Researcher: The target is D-aminoacyl-tRNA deacylase from Acaryochloris marina: MRIILQRVNESRVEVAGQIIGRIEKGLNLLVGITPSDTDQEVAWMARKCLELRIFPDQSGKLSQSVQDIEGGLLVISQFTLYGDCRKGRRPSFDKAAPGAMAEQIYEQFVTKLRASGLQVETGQFGAMMNVYIENDGPVTLILEREAESER

The starting nanobody is: QVQLQESGGGLVQPGGSLRLSCAASGGTSSIYGMSWVRQAPGEGREWVSSIRFKSGKTFYADSVKGRFTIARDNVKNTLYLLMDSLKSDDTAVYYCAKIELDDDDDLIEHWGQGTQVTVSS

Structure prediction before any mutation:
């Protein structure tokens, strides 16, 4: 499971010219799912998104989580985070989960974030989306968690 | 140790109303918020509503907006879900959920045992 996490002053997603999700101060999350992702990867990733202290307190120290500031979460499916660009001029997406599997795991992840009680907004899974991100800082983190292979 | 206990479910006709309760006991943290989540037979869990304790902000799934109201009683440490204009699609087990930090700042999810709501014509 891969997430591009961005601290934002605001963020929104549009489909066919319509805003279908919008937050103000909070986190924009671009979420990639791989076939090996389980409840463990989903839970770990949800915990990290909720607990990371990347918001400043009154002194400017990064001591606050999205939960501490009562922030919003905009959660956008982004299979291209599994794009492998190491060979040739065309990215490979072989490590991305297929649509129905990816949607199921993505919805489980969204459900865990909503259990926090925070505002959680989503895009439309599988749609062509315009995502508008006002990155605050900027602050961008790459979160990655994958299941271990075993026989 | 947080314990959550739902109650108030039952059988109701379409268009009817119910009030669900969630009694919370144990634990030392209630600084974030609580949620209602439901699960219909053979389906995944579906988020219903949330409330943030500090701000008092409330959020609803589109499927229940305008029909359900989340509320809390801080004195009784009780979460409510007021359900009006019930439809057959609202038939599910309803869970309350809470997230808190432990002493090591790890997130811990707490879930109740659930209460059955059945809406039948």

Modeller: Every structure and binding outcome here is computed, not measured.

Researcher: The first step is I99V in the binder's CDR3, numbering sequentially along each chain. Does it make a better predicted binder?

Modeller: No, a worse one. Ile99 rests against target Ala115 and Ser116, and with the shorter valine the binder cannot be placed reliably. The starting design remains the incumbent.

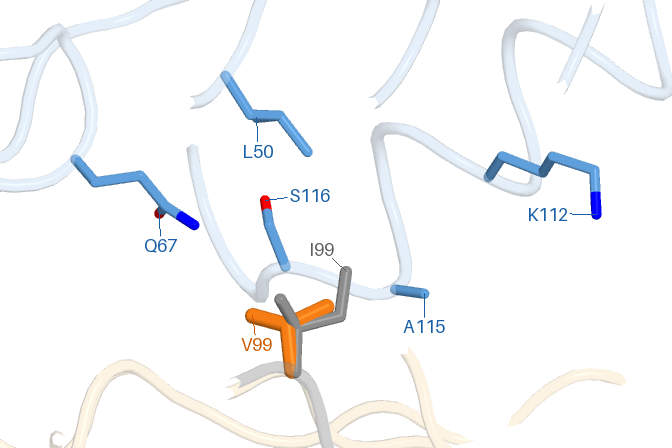
I99V near target Lys112, Ala115 and Ser116, with the old side chain gray, the new one orange and target residues blue. The close-ups each come from a single predicted structure, whose polar contacts are dashed; the discussion ignores those that don't recur across predictions.

Researcher: Explain whether Y32K and M34Q in CDR1, with D106E in CDR3, gain or lose predicted affinity.

Modeller: Together they gain predicted affinity, and all three enter the incumbent. Binder Tyr32 lies against target Gln67, whereas Lys32 forms a salt bridge with target Asp68. Binder Asp106 sits near the like charge of target Glu51, whereas Glu106 grazes target Arg47. Binder Gln34 brushes target residues 115 to 117, where methionine has no steady contact. Binder Leu101 also meets target Glu51 and binder Asp105 pairs with target Arg47, though binder Ser35 loses its hydrogen bond to the target's Arg114 backbone. Better charge matching is plausible, but no change is isolated.

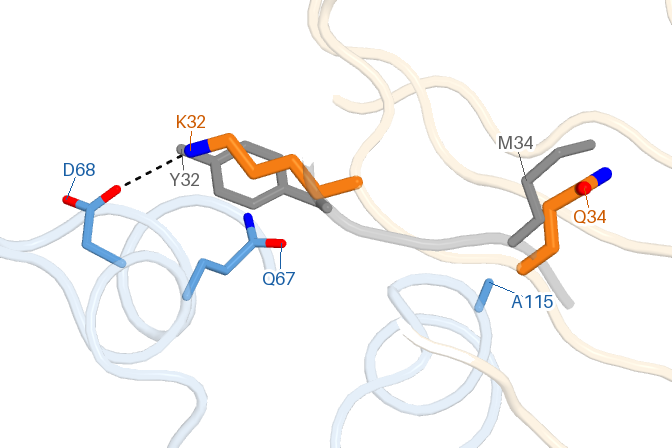
Y32K and M34Q with target Gln67, Asp68 and Ala115.

Researcher: How does I51D, in CDR2, alter modelled recognition of the target?

Modeller: Predicted recognition worsens greatly, so Ile51 stays. It only skims target Gly117, yet the aspartate variant has no dependable binding position. So faint a contact explains little; perhaps a charge here disturbs the nanobody's own packing.

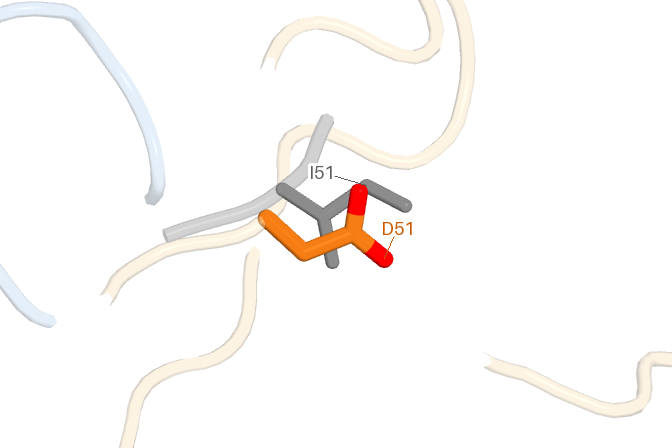
I51D, with no target residue close enough to draw.

Researcher: Would Q34M, restoring the methionine, strengthen the predicted grip?

Modeller: No, predicted binding stays roughly where it is, and the incumbent keeps Gln34. Both side chains lightly touch target Ala115, Ser116 and Gly117. With methionine, binder Lys32 adds contact with target Gln67, and binder Glu106 a backbone hydrogen bond with target Arg47, to no net benefit. The earlier gain therefore probably comes from Y32K, D106E or both.

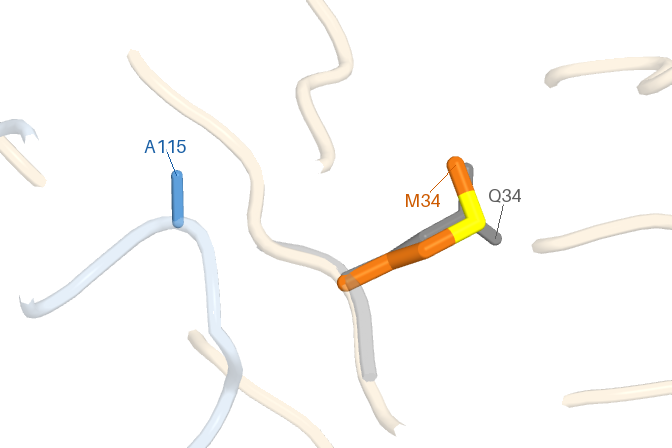
Q34M beside target Ala115.

Researcher: Does S35W, in CDR1, weaken or strengthen the computed grip?

Modeller: It weakens the computed grip severely and is dropped. Binder Ser35 lies just within reach of target Arg114 and Ala115, and with tryptophan no trustworthy complex emerges. There is probably too little room for the large ring.

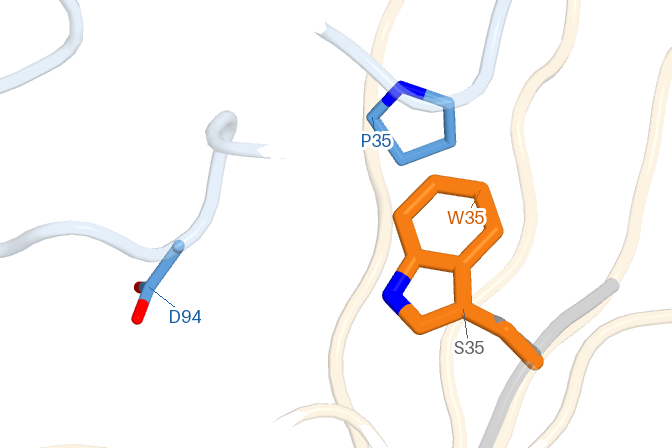
S35W with target Pro35 and Asp94, the old binder overlaid on the new pose.

Researcher: Do I51T, I99Y and E106W together do anything to predicted binding?

Modeller: Yes, they are expected to weaken it, so the incumbent stands. Binder Thr51 skims target Gly117 as isoleucine does. Binder Tyr99 leans on target Lys112 and Ala115 instead of Ala115 and Ser116. Binder Trp106 trades a faint touch on target Arg47 for packing against Gln40, Ala43 and Trp44. Elsewhere, binder Ser30 and Ser35 gain hydrogen bonds, while binder Arg52, Leu107 and Trp111 lose packing against target Glu70, Ala46 and Thr111 respectively. The aromatic bulk may unsettle the fit, but no single change can be blamed.

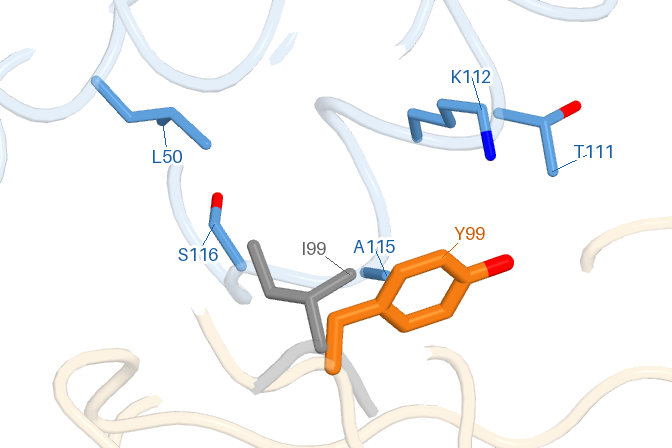
I99Y among target Leu50, Thr111, Lys112, Ala115 and Ser116.

Researcher: Do K32Q and G33L in CDR1, with R52I in CDR2, make a better predicted binder?

Modeller: No, a far worse one by prediction, and none is kept. In the incumbent, Lys32 pairs with target Asp68 and Gly33 lies close to target residues 115 to 117. Binder Arg52 forms a salt bridge with target Glu70 and hydrogen bonds to Gln67 and the Ser116 backbone. The variant cannot be placed with confidence, possibly from losing two positive charges, crowding the glycine site, or both.

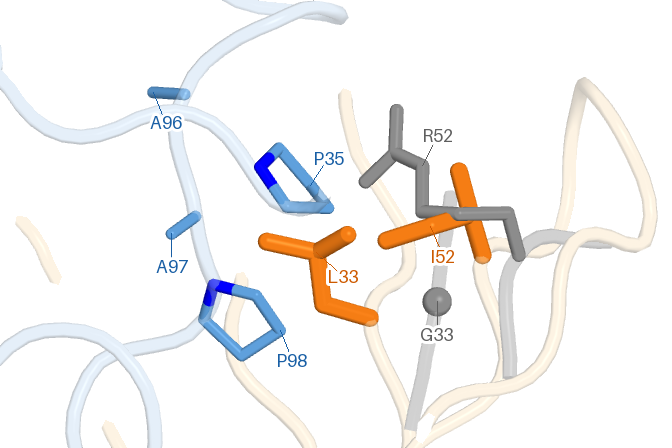
R52I and G33L with target Pro35, Ala96, Ala97 and Pro98, the old binder overlaid on the new pose.

Researcher: Does combining G33V, R52W and D105Q gain or lose predicted affinity against the incumbent?

Modeller: It loses predicted affinity and is set aside. The binder sits differently, giving up the salt bridges from its Arg52 and Asp105 to target Glu70 and Arg47. Binder Val33 now meets target Ser36, binder Trp52 hydrogen bonds to the target's Asp37 backbone and lies against nearby residues, and binder Gln105 reaches target Glu148. These contacts apparently do not replace the old network.

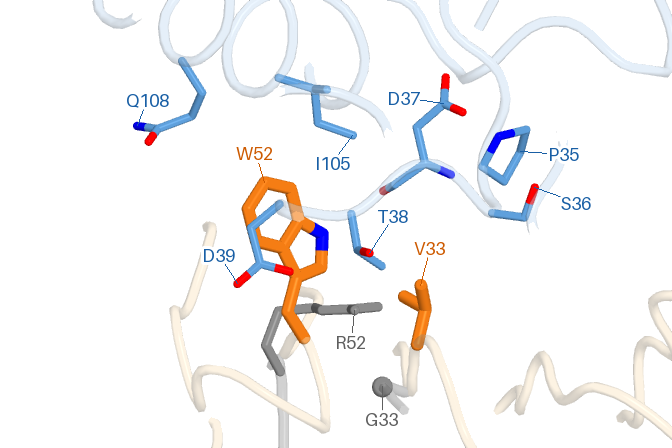
R52W and G33V with target Ser36, Asp37, Thr38 and Asp39, the old binder overlaid on the new pose.

Researcher: How does I31T, in CDR1, alter modelled recognition?

Modeller: Predicted recognition improves greatly, and Thr31 joins the incumbent. Neither side chain touches the target steadily, so the contacts do not explain this. An effect on the loop's shape is only a guess.

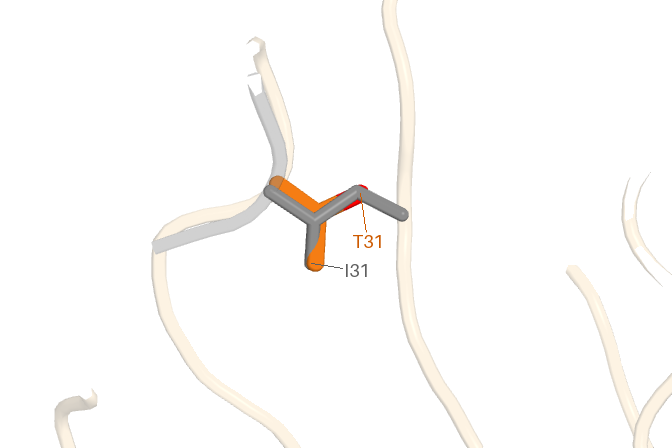
I31T, with no target residue near enough to show.

Researcher: Would R52L alone strengthen the predicted grip?

Modeller: No, it weakens the predicted grip, so Arg52 stays. Leucine still lies against target Glu70, Gly117 and Leu118, but cannot make arginine's salt bridge or its hydrogen bonds to target Gln67 and Ser116. Binder Lys54 and Ser55 gain backbone hydrogen bonds with target Glu70 without making up the difference. That suggests arginine's polar end matters beyond filling space.

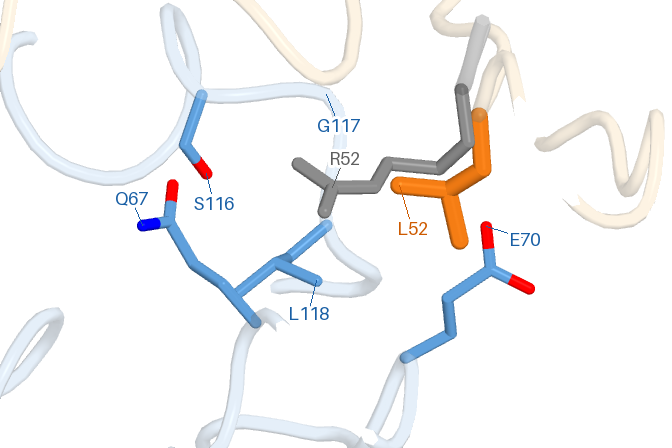
R52L with target Gln67, Glu70, Ser116, Gly117 and Leu118.

Researcher: Does A97S, at the base of CDR3, weaken or strengthen the computed grip?

Modeller: It strengthens the computed grip slightly and is carried forward. Both residues only graze target Ala115, but binder Ser35 regains its hydrogen bond to the target's Arg114 backbone, so the benefit may be indirect.

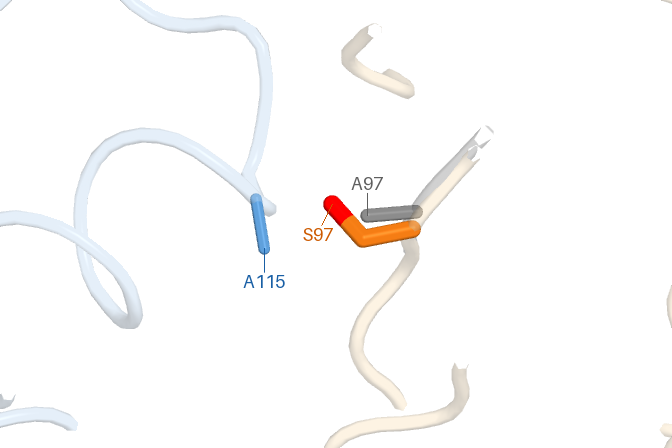
A97S beside target Ala115.

Researcher: Do S35E, K98R and L101H together affect predicted binding at all?

Modeller: Yes, they are expected to weaken it sharply, leaving the incumbent unchanged. Beforehand, binder Ser35 bonds to the target's Arg114 backbone, binder Lys98 brushes target Ala115, and binder Leu101 rests on target Arg47 and Glu51. Afterwards there is no reliable arrangement. Glutamate may crowd position 35, as tryptophan seems to, but this step cannot separate the three changes.

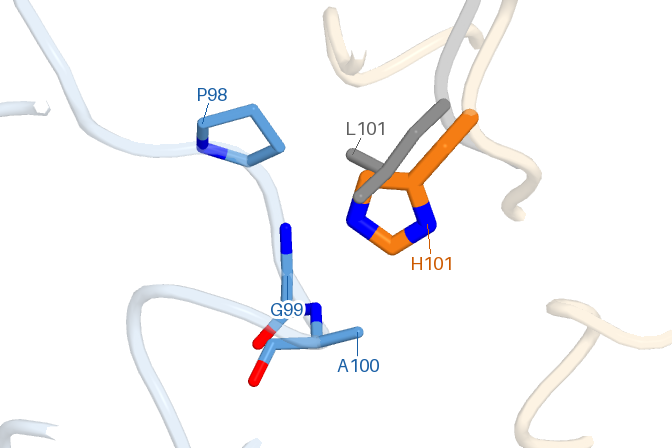
L101H with target Pro98, Gly99 and Ala100, the old binder overlaid on the new pose.

Researcher: Does K32L make a better predicted binder?

Modeller: No, the prediction is a far worse one. Binder Lys32 lies along target Gln67 and pairs with Asp68, while leucine merely grazes target Gln67 and Ser116. Hydrogen bonds from binder Gly33 and Ser35 to the target backbone also vanish, although binder Ser50 gains one. The lysine stays; its charge probably helps hold CDR1 in place.

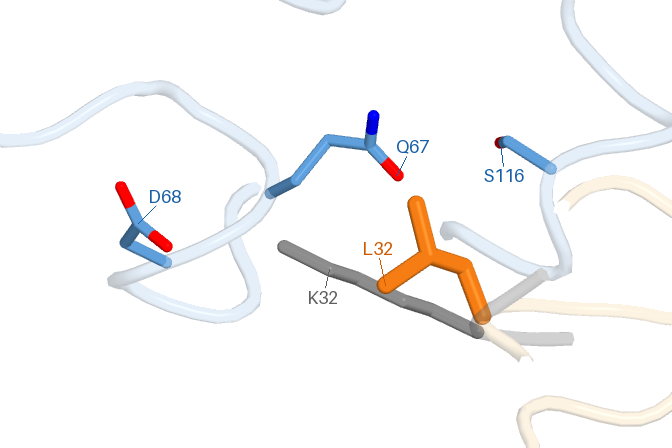
K32L with target Gln67, Asp68 and Ser116.

Researcher: Explain whether I99V, made on the present incumbent, gains or loses predicted affinity.

Modeller: It gains a little predicted affinity and is kept. Valine preserves isoleucine's packing against target Ala115 and Ser116, and adds a backbone-to-backbone hydrogen bond with Ala115. The same change harms the starting design, so the intervening changes may let the smaller residue settle closer.

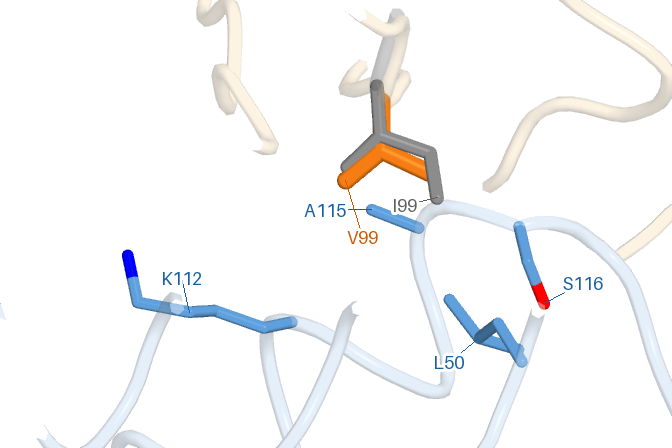
I99V with target Leu50, Lys112, Ala115 and Ser116.

Researcher: How do Q34H, F59N and S97G together alter modelled recognition?

Modeller: Predicted recognition worsens greatly, and none is retained. Binder Gln34 and Ser97 make only light contact around target Ala115, while Phe59 in CDR2 covers target Leu118 and Gln119. The variant's placement is uncertain. Losing that aromatic packing is a plausible cause, though it is not isolated.

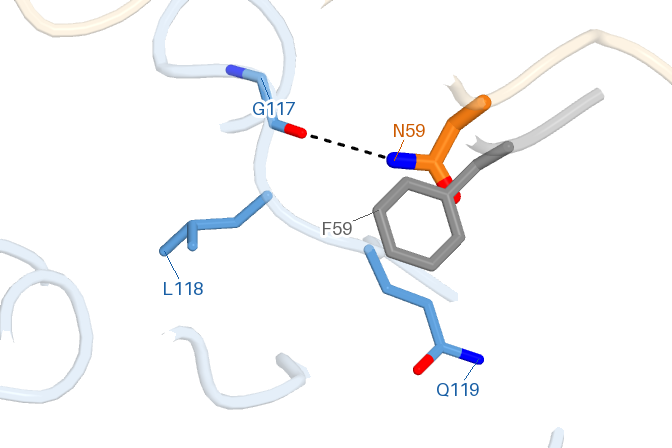
F59N with target Gly117, Leu118 and Gln119.

Researcher: Which design is best overall?

Modeller: The one carrying I31T, Y32K, M34Q, A97S, I99V and D106E, which is predicted to bind far better than the start: QVQLQESGGGLVQPGGSLRLSCAASGGTSSTKGQSWVRQAPGEGREWVSSIRFKSGKTFYADSVKGRFTIARDNVKNTLYLLMDSLKSDDTAVYYCSKVELDDDDELIEHWGQGTQVTVSS

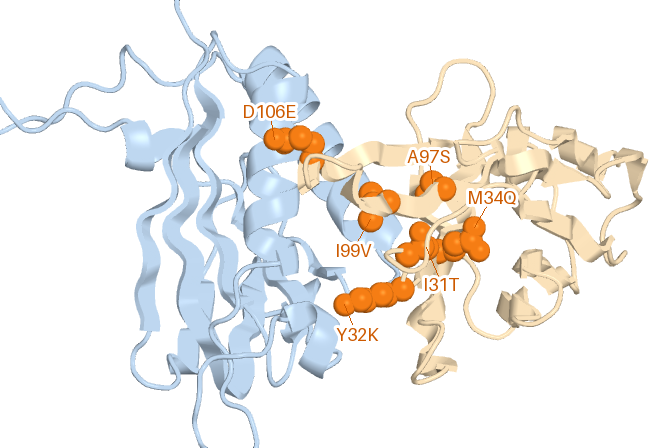
The whole final complex, with the target pale blue, the binder pale orange and side chains that differ from the start as orange spheres.

Researcher: What does this target want from a binder?

Modeller: The predictions favor long, positive side chains facing its acidic residues: binder Lys32 for target Asp68, and binder Arg52 for target Glu70 and the nearby backbone. Along target Arg114 to Ser116 they favor compact residues that hydrogen bond to the backbone, namely binder Gly33, Ser35 and Val99, although valine's advantage depends on its surroundings.

Around these, binder Phe59 covers target Leu118, binder Trp47 and Trp111 rest on target Arg114 and Thr111, binder Leu101 and Leu107 meet target Arg47, and binder Glu109 pairs with target Lys112. None of these is changed on its own. Binder Thr31 is strongly favored and Ser97 slightly, despite little or no direct contact.

The predictions argue against leucine at binder position 32 or 52, tryptophan at 35 and aspartate at 51. They also disfavor the combinations that enlarge Gly33, remove Phe59 or place aromatic rings at 99 and 106.